Researcher: This site on the BMC domain of CcmO, a carboxysome assembly protein from Synechococcus sp., poses a mixed chemical problem. A binder must accommodate both charges and small hydrophobic groups on a helix, next to a strand and loops bearing tyrosine and proline.

The target sequence is: ALGVICTRSFPAVVGTADMMLKSADVTLIGYEKTGSGFCTAIIRGGYADIKLALEAGVATARQFEQYVSSTILPRPQGNLEAVLP

The starting nanobody is: EVQLVESGGGVVQPGRSLRLSCAASGFTLSDYMTSWVRQAPGKGLEWIGDIGSSGIPFYNPSLKSLVTISRDDSTNTLYLQMNSLRAEDTAIYYCAKEDEYTLGIRDLWGKGTLVTVSS

Modelled complex:
């Protein structure tokens, strides 16, 4: 499964990613920044671990008032990772 | 049949404590992220905190010292303990379930329970 979370700034997405990595057995695939300043972290792992990690990540981003959006892809297409950052 | 029902609201004196309950039916609380949110008169919604599958609650930092969120999985009930209540805590208190895949989207809300803090 994949998890994706977006925040309003890079410091917020780094802090959010740190909490997600501490909360479950997930791998940080990378970050994506946009010209608008929004930042996205992408994690990979089993569905249960992605769910736990994103729950912690969303809560962390909310504590910073930086949360924008998030999504779980429980069964991503097999070749999707080839196009991830 | 899927619903959340808040209870425990009422009029309390400043400085007192109050515990709110949120009974869930039609789904298992521990499968989802759920949150407490409040709306004071004339104000927008304020996030109080949430609790997800781990059972570890997270709080709005401005309220952390005043509130405790817990969940009883055997009764499928969410709790909000509020301490040292102040007039500014007067609000309608809601519990809400977040969407399974798009966290942050609250797809089920209770009707709310009114808490009034006044002498």
């Amino acid at each position: 499964a994949l998890g994706v979370i977006c925040t309003r700034s890079f410091p917020a997405v780094v802090g959010t990613a740190d909490m997600m990595l501490k909360s479950a057995d997930v791998t940080l695939i990378g970050y994506e920044k946009t010209g608008s300043g929004f930042c996205t972290a992408i994690i990979r792992g089993g569905y249960a671990d992605i769910k736990l990690a994103l729950e912690a990540g969303v809560a962390t981003a909310r504590q910073f008032e930086q949360y924008v959006s998030s999504t779980i892809l429980p069964r991503p297409q097999g070749n999707l990772e080839a196009v991830l950052p | 049949e899927v619903q959340l029902v808040e209870s425990g609201g009422g009029v309390v004196q400043p400085g007192r404590s109050l515990r709110l309950s949120c009974a869930a039916s039609g789904f298992t609380l521990s499968d989802y992220m759920t949150s407490w949110v409040r709306q004071a008169p004339g104000k927008g919604l304020e996030w109080i905190g949430d609790i997800g599958s781990s059972g570890i609650p997270f709080y709005n930092p401005s309220l952390k010292s005043l509130v405790t969120i817990s969940r009883d999985d055997s009764t499928n009930t969410l709790y909000l303990q509020m301490n040292s209540l102040r007039a500014e805590d007067t609000a309608i208190y809601y519990c809400a379930k977040e969407d399974e895949y798009t966290l942050g989207i609250r797809d089920l809300w209770g009707k709310g329970t009114l808490v009034t803090v006044s002498s």

Modeller: Every structure and outcome here is computed, with no affinity measurement to support it. Numbering is sequential along each chain, not by an antibody scheme. Mutated residues are always the nanobody's, and the partners they contact are the target's. Each round starts from the best design so far and is compared with it.

Researcher: The first round makes S53→W and F58→Y in CDR2. S53 hydrogen-bonds to target E55, and F58 rests on A56 and A59 of the same helix. What happens?

Modeller: Predicted affinity is slightly higher, and both mutations are kept. W53 lies against K51 and E55, retaining a backbone hydrogen bond, while Y58 adds contact with E55. Nanobody S54 gains hydrogen bonds to E55, though D31 and M33 in CDR1 lose contacts. Broader helix coverage may help, but neither mutation is isolated.

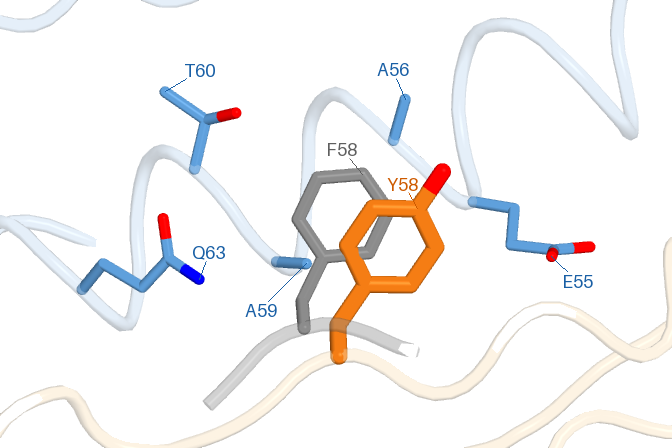
F58→Y near target E55, A56 and A59, with the old side chain gray, the new one orange and target residues blue. Only one of the repeated predictions is pictured each time, with dashes for its possible hydrogen bonds; the discussion ignores those that don't recur across predictions.

Researcher: W53 now covers target K51 and E55. What about W53→Y?

Modeller: This is predicted to be neutral, so tryptophan stays. Tyrosine makes the same contacts, suggesting that either ring can lie along the carbon portions of these charged side chains.

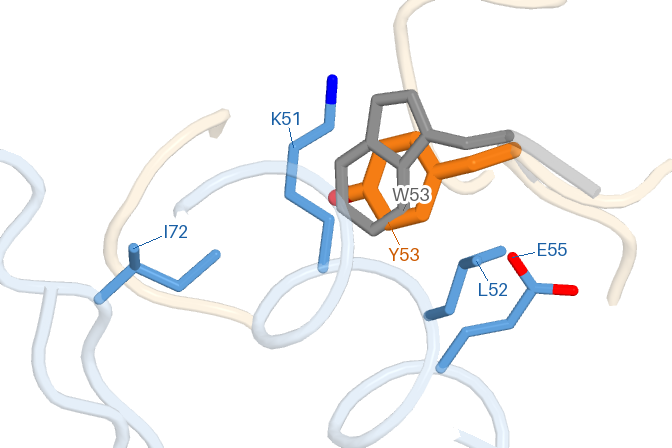
W53→Y beside target K51, L52 and E55.

Researcher: In CDR3, T102 only grazes target S70. How does T102→N fare?

Modeller: Predicted affinity increases, and N102 is carried forward. It hydrogen-bonds to T71 on the target strand, probably because its amide reaches a partner that threonine's shorter side chain cannot.

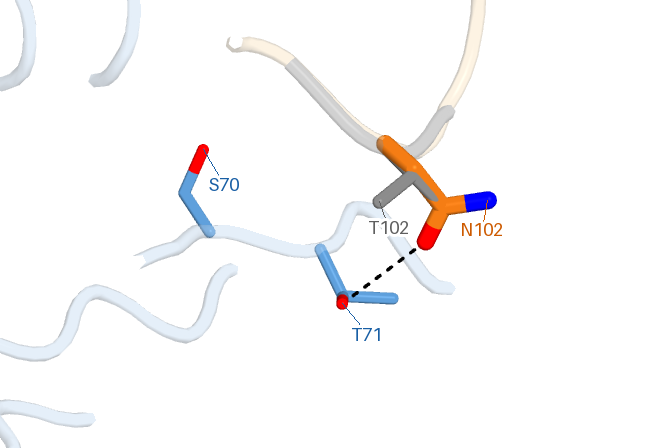
T102→N beside target S70 and T71.

Researcher: Next come S54→P, N102→Y and R106→Q. S54 bonds to target E55, N102 bonds to T71, and R106 sits near the similarly charged R62.

Modeller: Predicted affinity is far lower, and the set is dropped. No reliable binding arrangement emerges, so new contacts are unknown. Proline lacks serine's hydroxyl and backbone NH, which could cost the E55 bonds, but the other mutations may contribute.

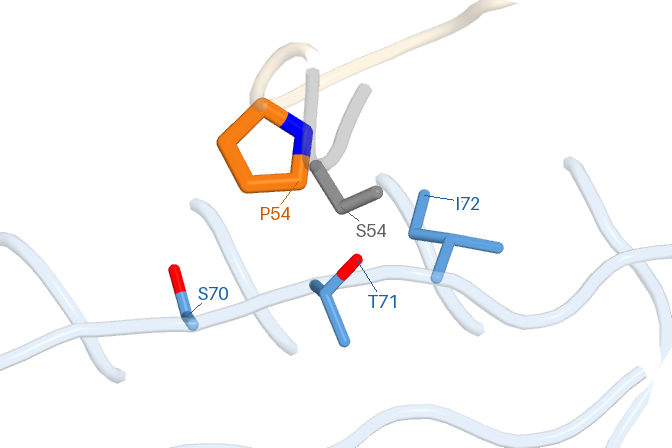
S54→P with target S70, T71 and I72, the old binder laid onto the new pose.

Researcher: And G52→K with N102→L? G52 lightly touches target E55, while N102 has its bond to T71.

Modeller: The pair is predicted to be strongly deleterious and is discarded. The nanobody's placement becomes uncertain. Lysine may crowd a space suited to glycine, and leucine's side chain cannot hydrogen-bond.

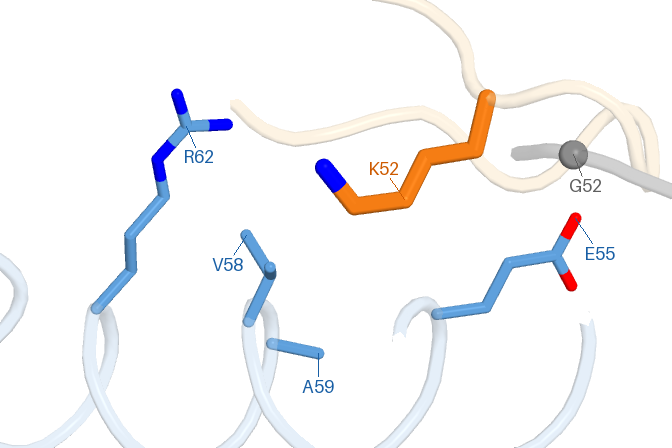
G52→K near target E55, V58, A59 and R62.

Researcher: Consider D50→I, W53→E and R106→Y. D50 forms a salt bridge with target R62, R106 lies near that arginine, and W53 covers K51 and E55.

Modeller: Predicted affinity decreases sharply, so none is kept. E53 forms a salt bridge with K51 and Y106 hydrogen-bonds to R62, but I50 hardly reaches the target, and nanobody S54 loses its backbone bond to E55. The new polar pairs apparently cannot replace what is lost.

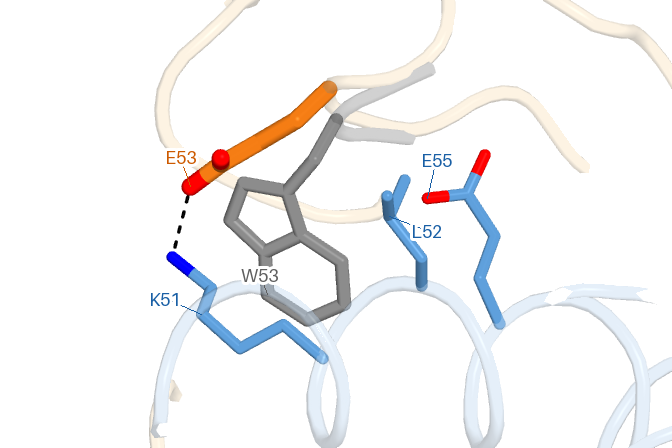
W53→E beside target K51, L52 and E55.

Researcher: What of M33→F, W53→T and N102→T? M33 in CDR1 touches target V58, W53 lies on K51 and E55, and N102 bonds to T71.

Modeller: Predicted affinity is much lower, and the best design so far stands. F33 contacts E55 and V58, and T53 bonds to E55, but nanobody S54 loses both E55 bonds and T102 only skims the strand. Undoing the earlier asparagine gain probably explains part of the drop.

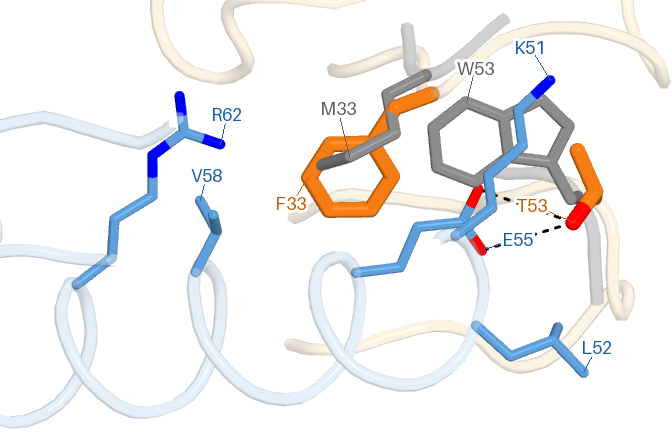
W53→T and M33→F near target K51, E55 and V58.

Researcher: Another round combines M33→L, W53→T and R106→Y, where the old residues meet target V58, K51 with E55, and R62, respectively.

Modeller: That combination is predicted to be deleterious and is set aside. L33 touches E55, T53 bonds to it, and Y106 bonds to R62. Nanobody S54 and Y58 again lose their E55 contacts, suggesting that threonine supports its neighbours less well than a ring does.

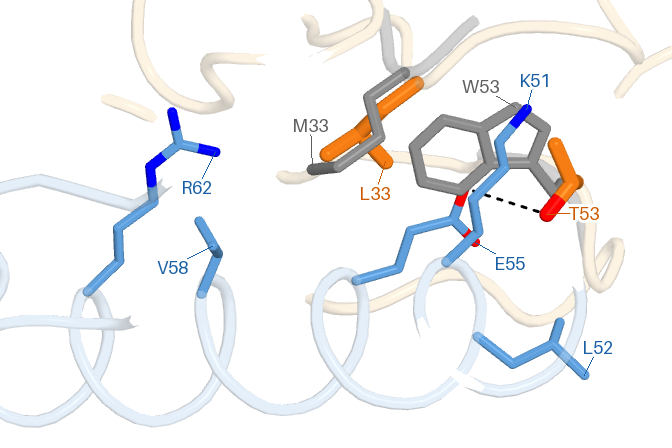
W53→T and M33→L near target K51, E55 and V58.

Researcher: How about Y101→F and L103→P? Y101 lies against target Y47, I72 and P74, pairing its backbone with I72. L103 contacts target L54 and V58, with a backbone bond to Y67.

Modeller: Predicted affinity is higher, and both join the best design so far. F101 keeps Y47, P74 and the backbone pairing, so the hydroxyl looks dispensable. P103 rests on target L54 and I72, with backbone bonds to Y67 and S70. Proline may steady the loop against the strand, although the credit cannot be divided.

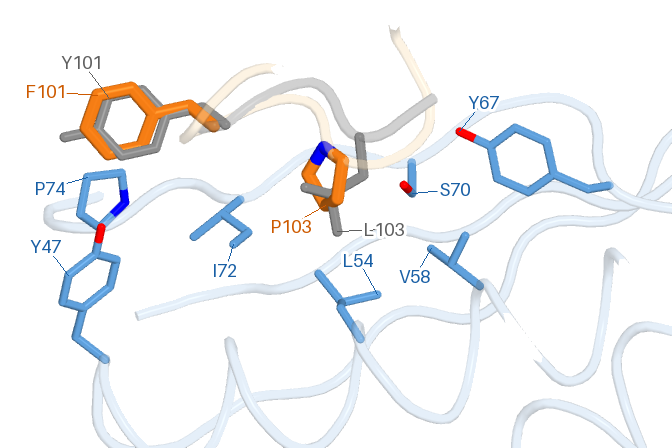
Y101→F and L103→P among target Y47, L54, Y67, S70, I72 and P74.

Researcher: Now take M33→N, S54→V and F101→V. M33 touches target E55 and V58, S54 bonds to E55, and F101 sits against Y47 and P74.

Modeller: Predicted affinity decreases greatly, and all three are rejected. The modelled complex is too uncertain to read contacts from. Losing a hydrophobic side chain, a hydroxyl and a ring together plausibly weakens all three loops' hold.

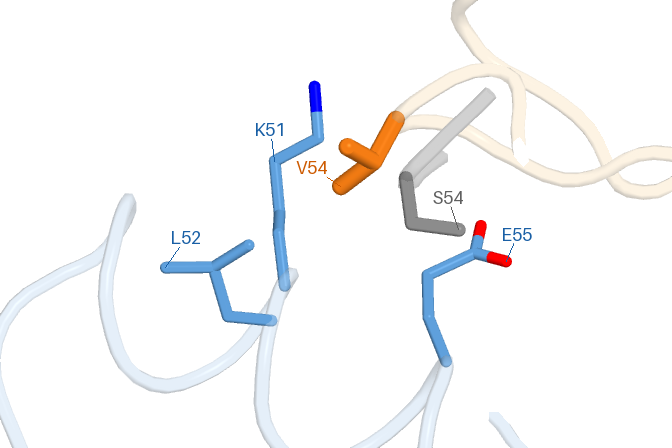
S54→V with target K51, L52 and E55, the old binder laid onto the new pose.

Researcher: I56 just brushes target E55. What does I56→R do?

Modeller: Predicted affinity is about the same, and isoleucine remains. Arginine also only brushes E55, forming no salt bridge. An opposite charge nearby seems insufficient without suitable geometry.

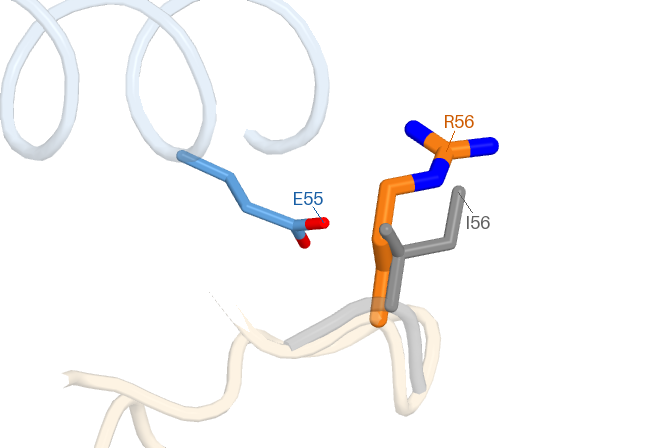
I56→R beside target E55.

Researcher: And M33→L alone, where methionine contacts target E55 and V58?

Modeller: It is predicted to be neutral and is not adopted in this round. Leucine keeps the V58 contact, so a similar hydrophobic side chain appears adequate.

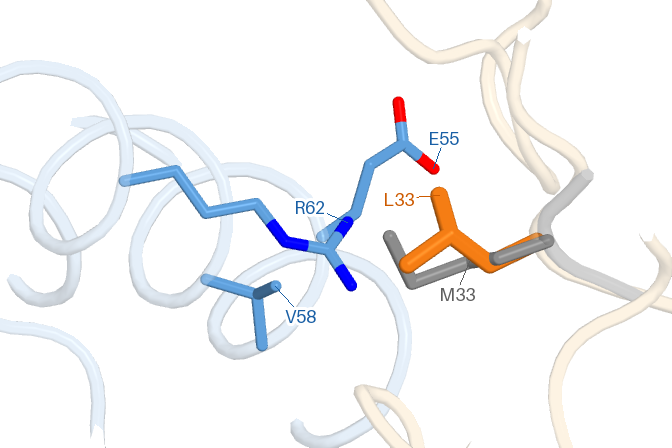
M33→L near target E55, V58 and R62.

Researcher: R106 puts a positive charge near target R62. What follows from R106→I?

Modeller: Predicted affinity hardly moves, so arginine stays. I106 has no stable partner; nanobody I105 gains contact with Y67, while nanobody E100 loses its bond to Y47. Any repulsion may be weak, or its relief offset.

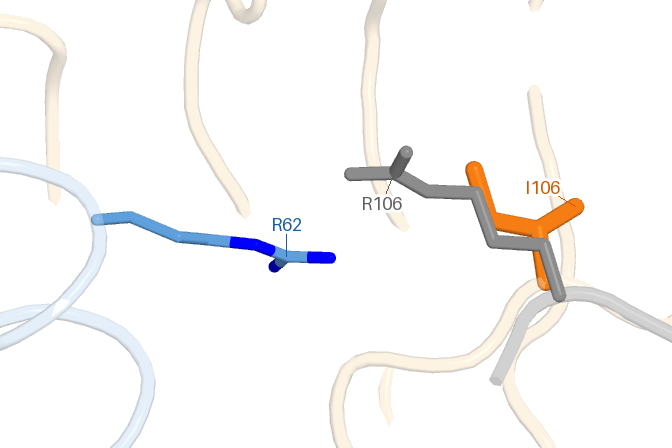
R106→I near target R62.

Researcher: Next are D50→L and I56→T. D50 has its salt bridge to target R62, and I56 is marginally in contact with E55.

Modeller: Predicted affinity is lower, and the pair is not kept. L50 lies against A59 and R62, nanobody S35 bonds to R62, and T56 remains peripheral. The lost charge pairing might matter in this setting, but threonine's effect is not separated from it.

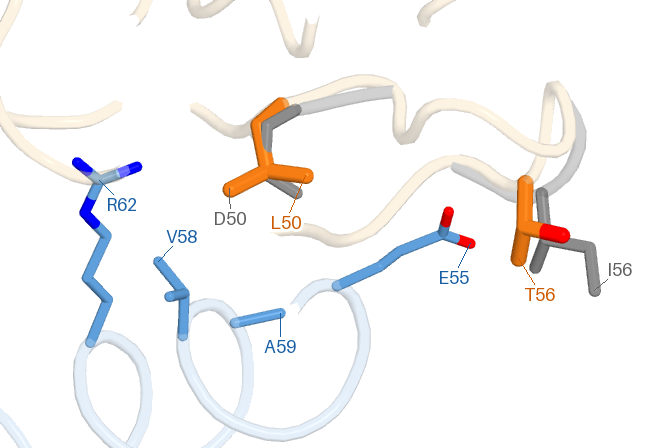
D50→L and I56→T near target E55, A59 and R62.

Researcher: What about Y58→A with G104→Q? Y58 covers target E55, A56 and A59, while G104 skims V58, R62, Y67 and S70.

Modeller: Together they are predicted to be neutral, and neither is retained. A58 gives up most helix contact, while Q104 bonds to Y67 and the backbone of S70, partners that nanobody P103 loses. Gains and losses may cancel.

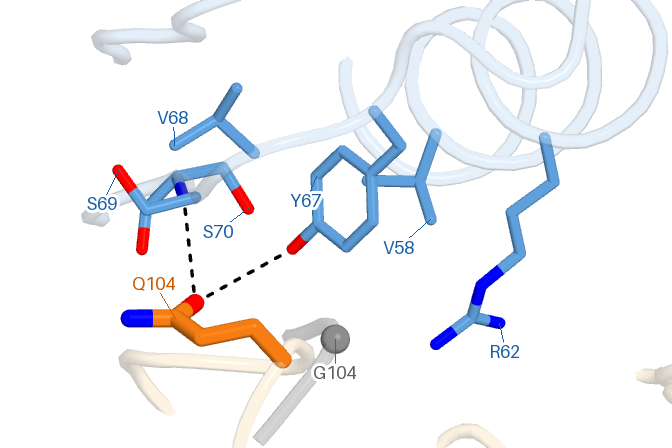
G104→Q beside target Y67, S69 and S70.

Researcher: Then E98→H and P103→I? E98 forms a salt bridge with target R62. P103 contacts target L54 and I72 and bonds to Y67 and S70.

Modeller: Predicted affinity is essentially unchanged, as is the best design so far. I103 contacts target L54, V58 and I72, and nanobody G104 takes over the backbone bonds. H98 scarcely reaches R62, and nanobody D50 loses its bridge too, so these salt bridges seem dispensable or compensated.

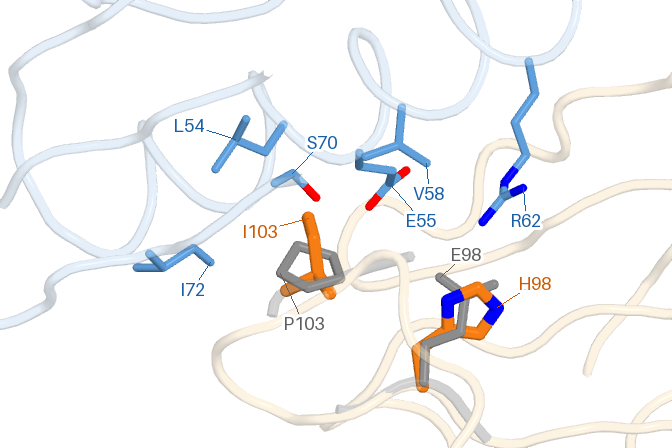
P103→I and E98→H near target L54, V58, R62 and I72.

Researcher: Consider F101→L and G104→A. F101 lies against target Y47 and P74, and G104 has only glancing contacts, including Y67.

Modeller: Predicted affinity decreases, and both are dropped. A104 engages Y67 and S69. L101 holds I72 but loses Y47 and P74, and nanobody W53 shifts from K51 and E55 to A48 and L52. Loss of the ring is a plausible cause, though alanine may contribute.

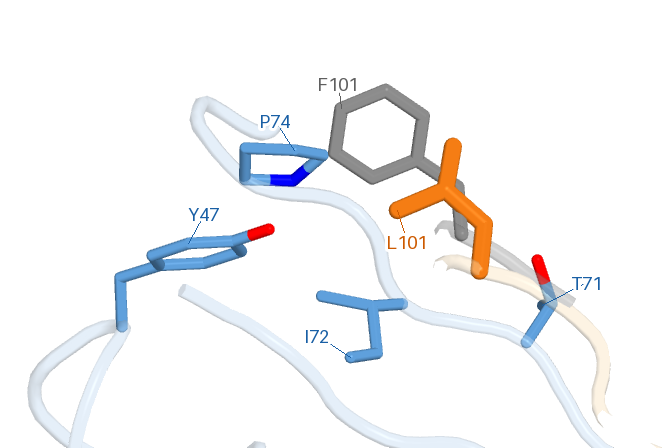
F101→L among target Y47, T71, I72 and P74.

Researcher: How do M33→L, D50→L and I105→D fare? M33 touches target E55 and V58, D50 pairs with R62, and I105 grazes Y67.

Modeller: The trio is predicted to be beneficial and is carried forward. L33 contacts E55, L50 contacts A59, and nanobody S35 bonds to R62, while D105 has no steady partner. These contacts do not explain the gain, since L33 alone is neutral and L50 also appears in a losing pair.

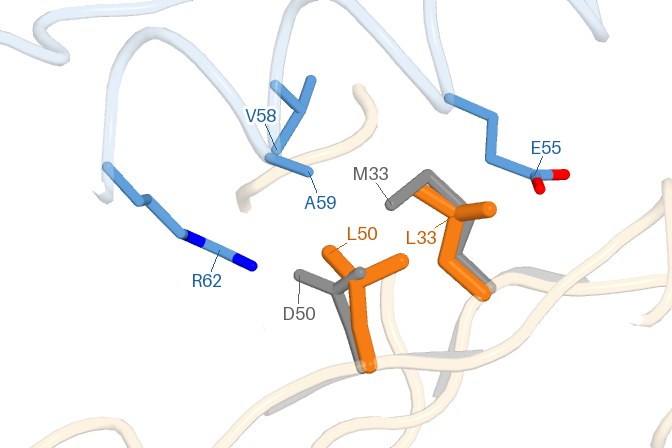
D50→L and M33→L near target E55, V58, A59 and R62.

Researcher: And W53→T, E98→H and F101→Y? W53 covers target K51 and E55, E98 pairs with R62, and F101 meets Y47, I72 and P74.

Modeller: Predicted affinity is far lower, and the set is rejected. There is no dependable pose to interpret. Every combination containing T53 loses ground, which casts suspicion on it without isolating it.

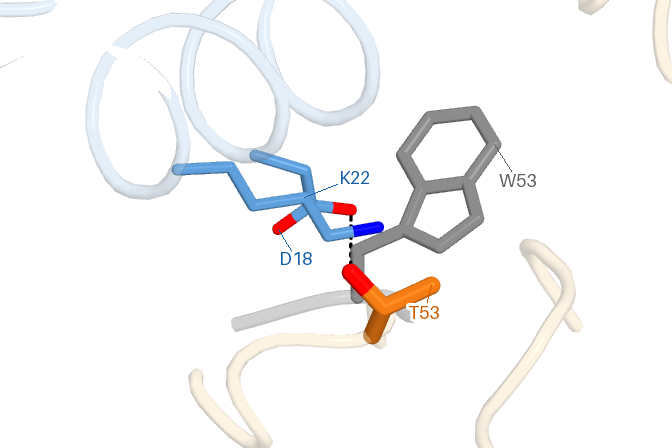
W53→T with target D18 and K22, the old binder laid onto the new pose.

Researcher: Which design is best overall?

Modeller: It carries M33→L, D50→L, S53→W, F58→Y, Y101→F, T102→N, L103→P and I105→D. Its predicted affinity is far higher than the starting design's, and its interface is modelled with confidence.

Its sequence is: EVQLVESGGGVVQPGRSLRLSCAASGFTLSDYLTSWVRQAPGKGLEWIGLIGWSGIPYYNPSLKSLVTISRDDSTNTLYLQMNSLRAEDTAIYYCAKEDEFNPGDRDLWGKGTLVTVSS

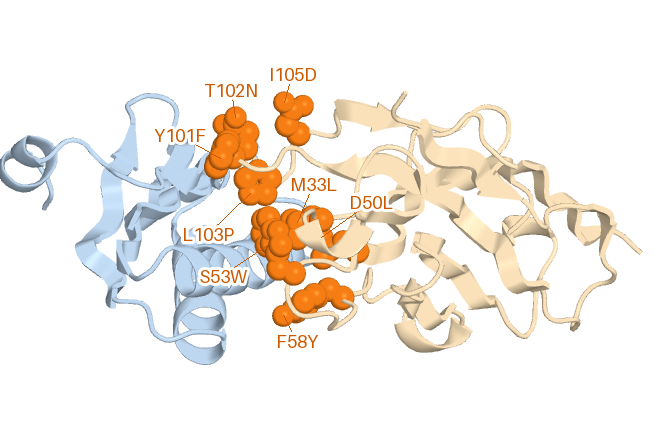
The whole final complex, with the target pale blue, the binder pale orange and side chains that differ from the start as orange spheres.

Researcher: So what does this target want from a binder?

Modeller: Along the helix, the predictions favor tryptophan or tyrosine at nanobody position 53 over target K51 and E55, with S54 hydrogen-bonding to E55. Methionine or leucine suits position 33. Nanobody W47, S35 and E98 surround target R62, and the value of leucine at position 50 seems to depend on the accompanying mutations.

Along the strand, they favor an aromatic residue at nanobody position 101 against target Y47 and P74, with its backbone paired to I72. Asparagine at 102, bonding to T71, is the one gain traced to a single mutation. Proline fits at 103, and isoleucine appears tolerated.

They disfavor combinations that replace the rings at nanobody positions 53 or 101 with non-aromatic side chains, remove hydrogen-bonding groups at 54 or 102, or put lysine at 52, though each warning rests on several mutations made together. An added salt bridge or hydrogen bond does not ensure higher predicted affinity, so check what neighbouring residues lose in exchange.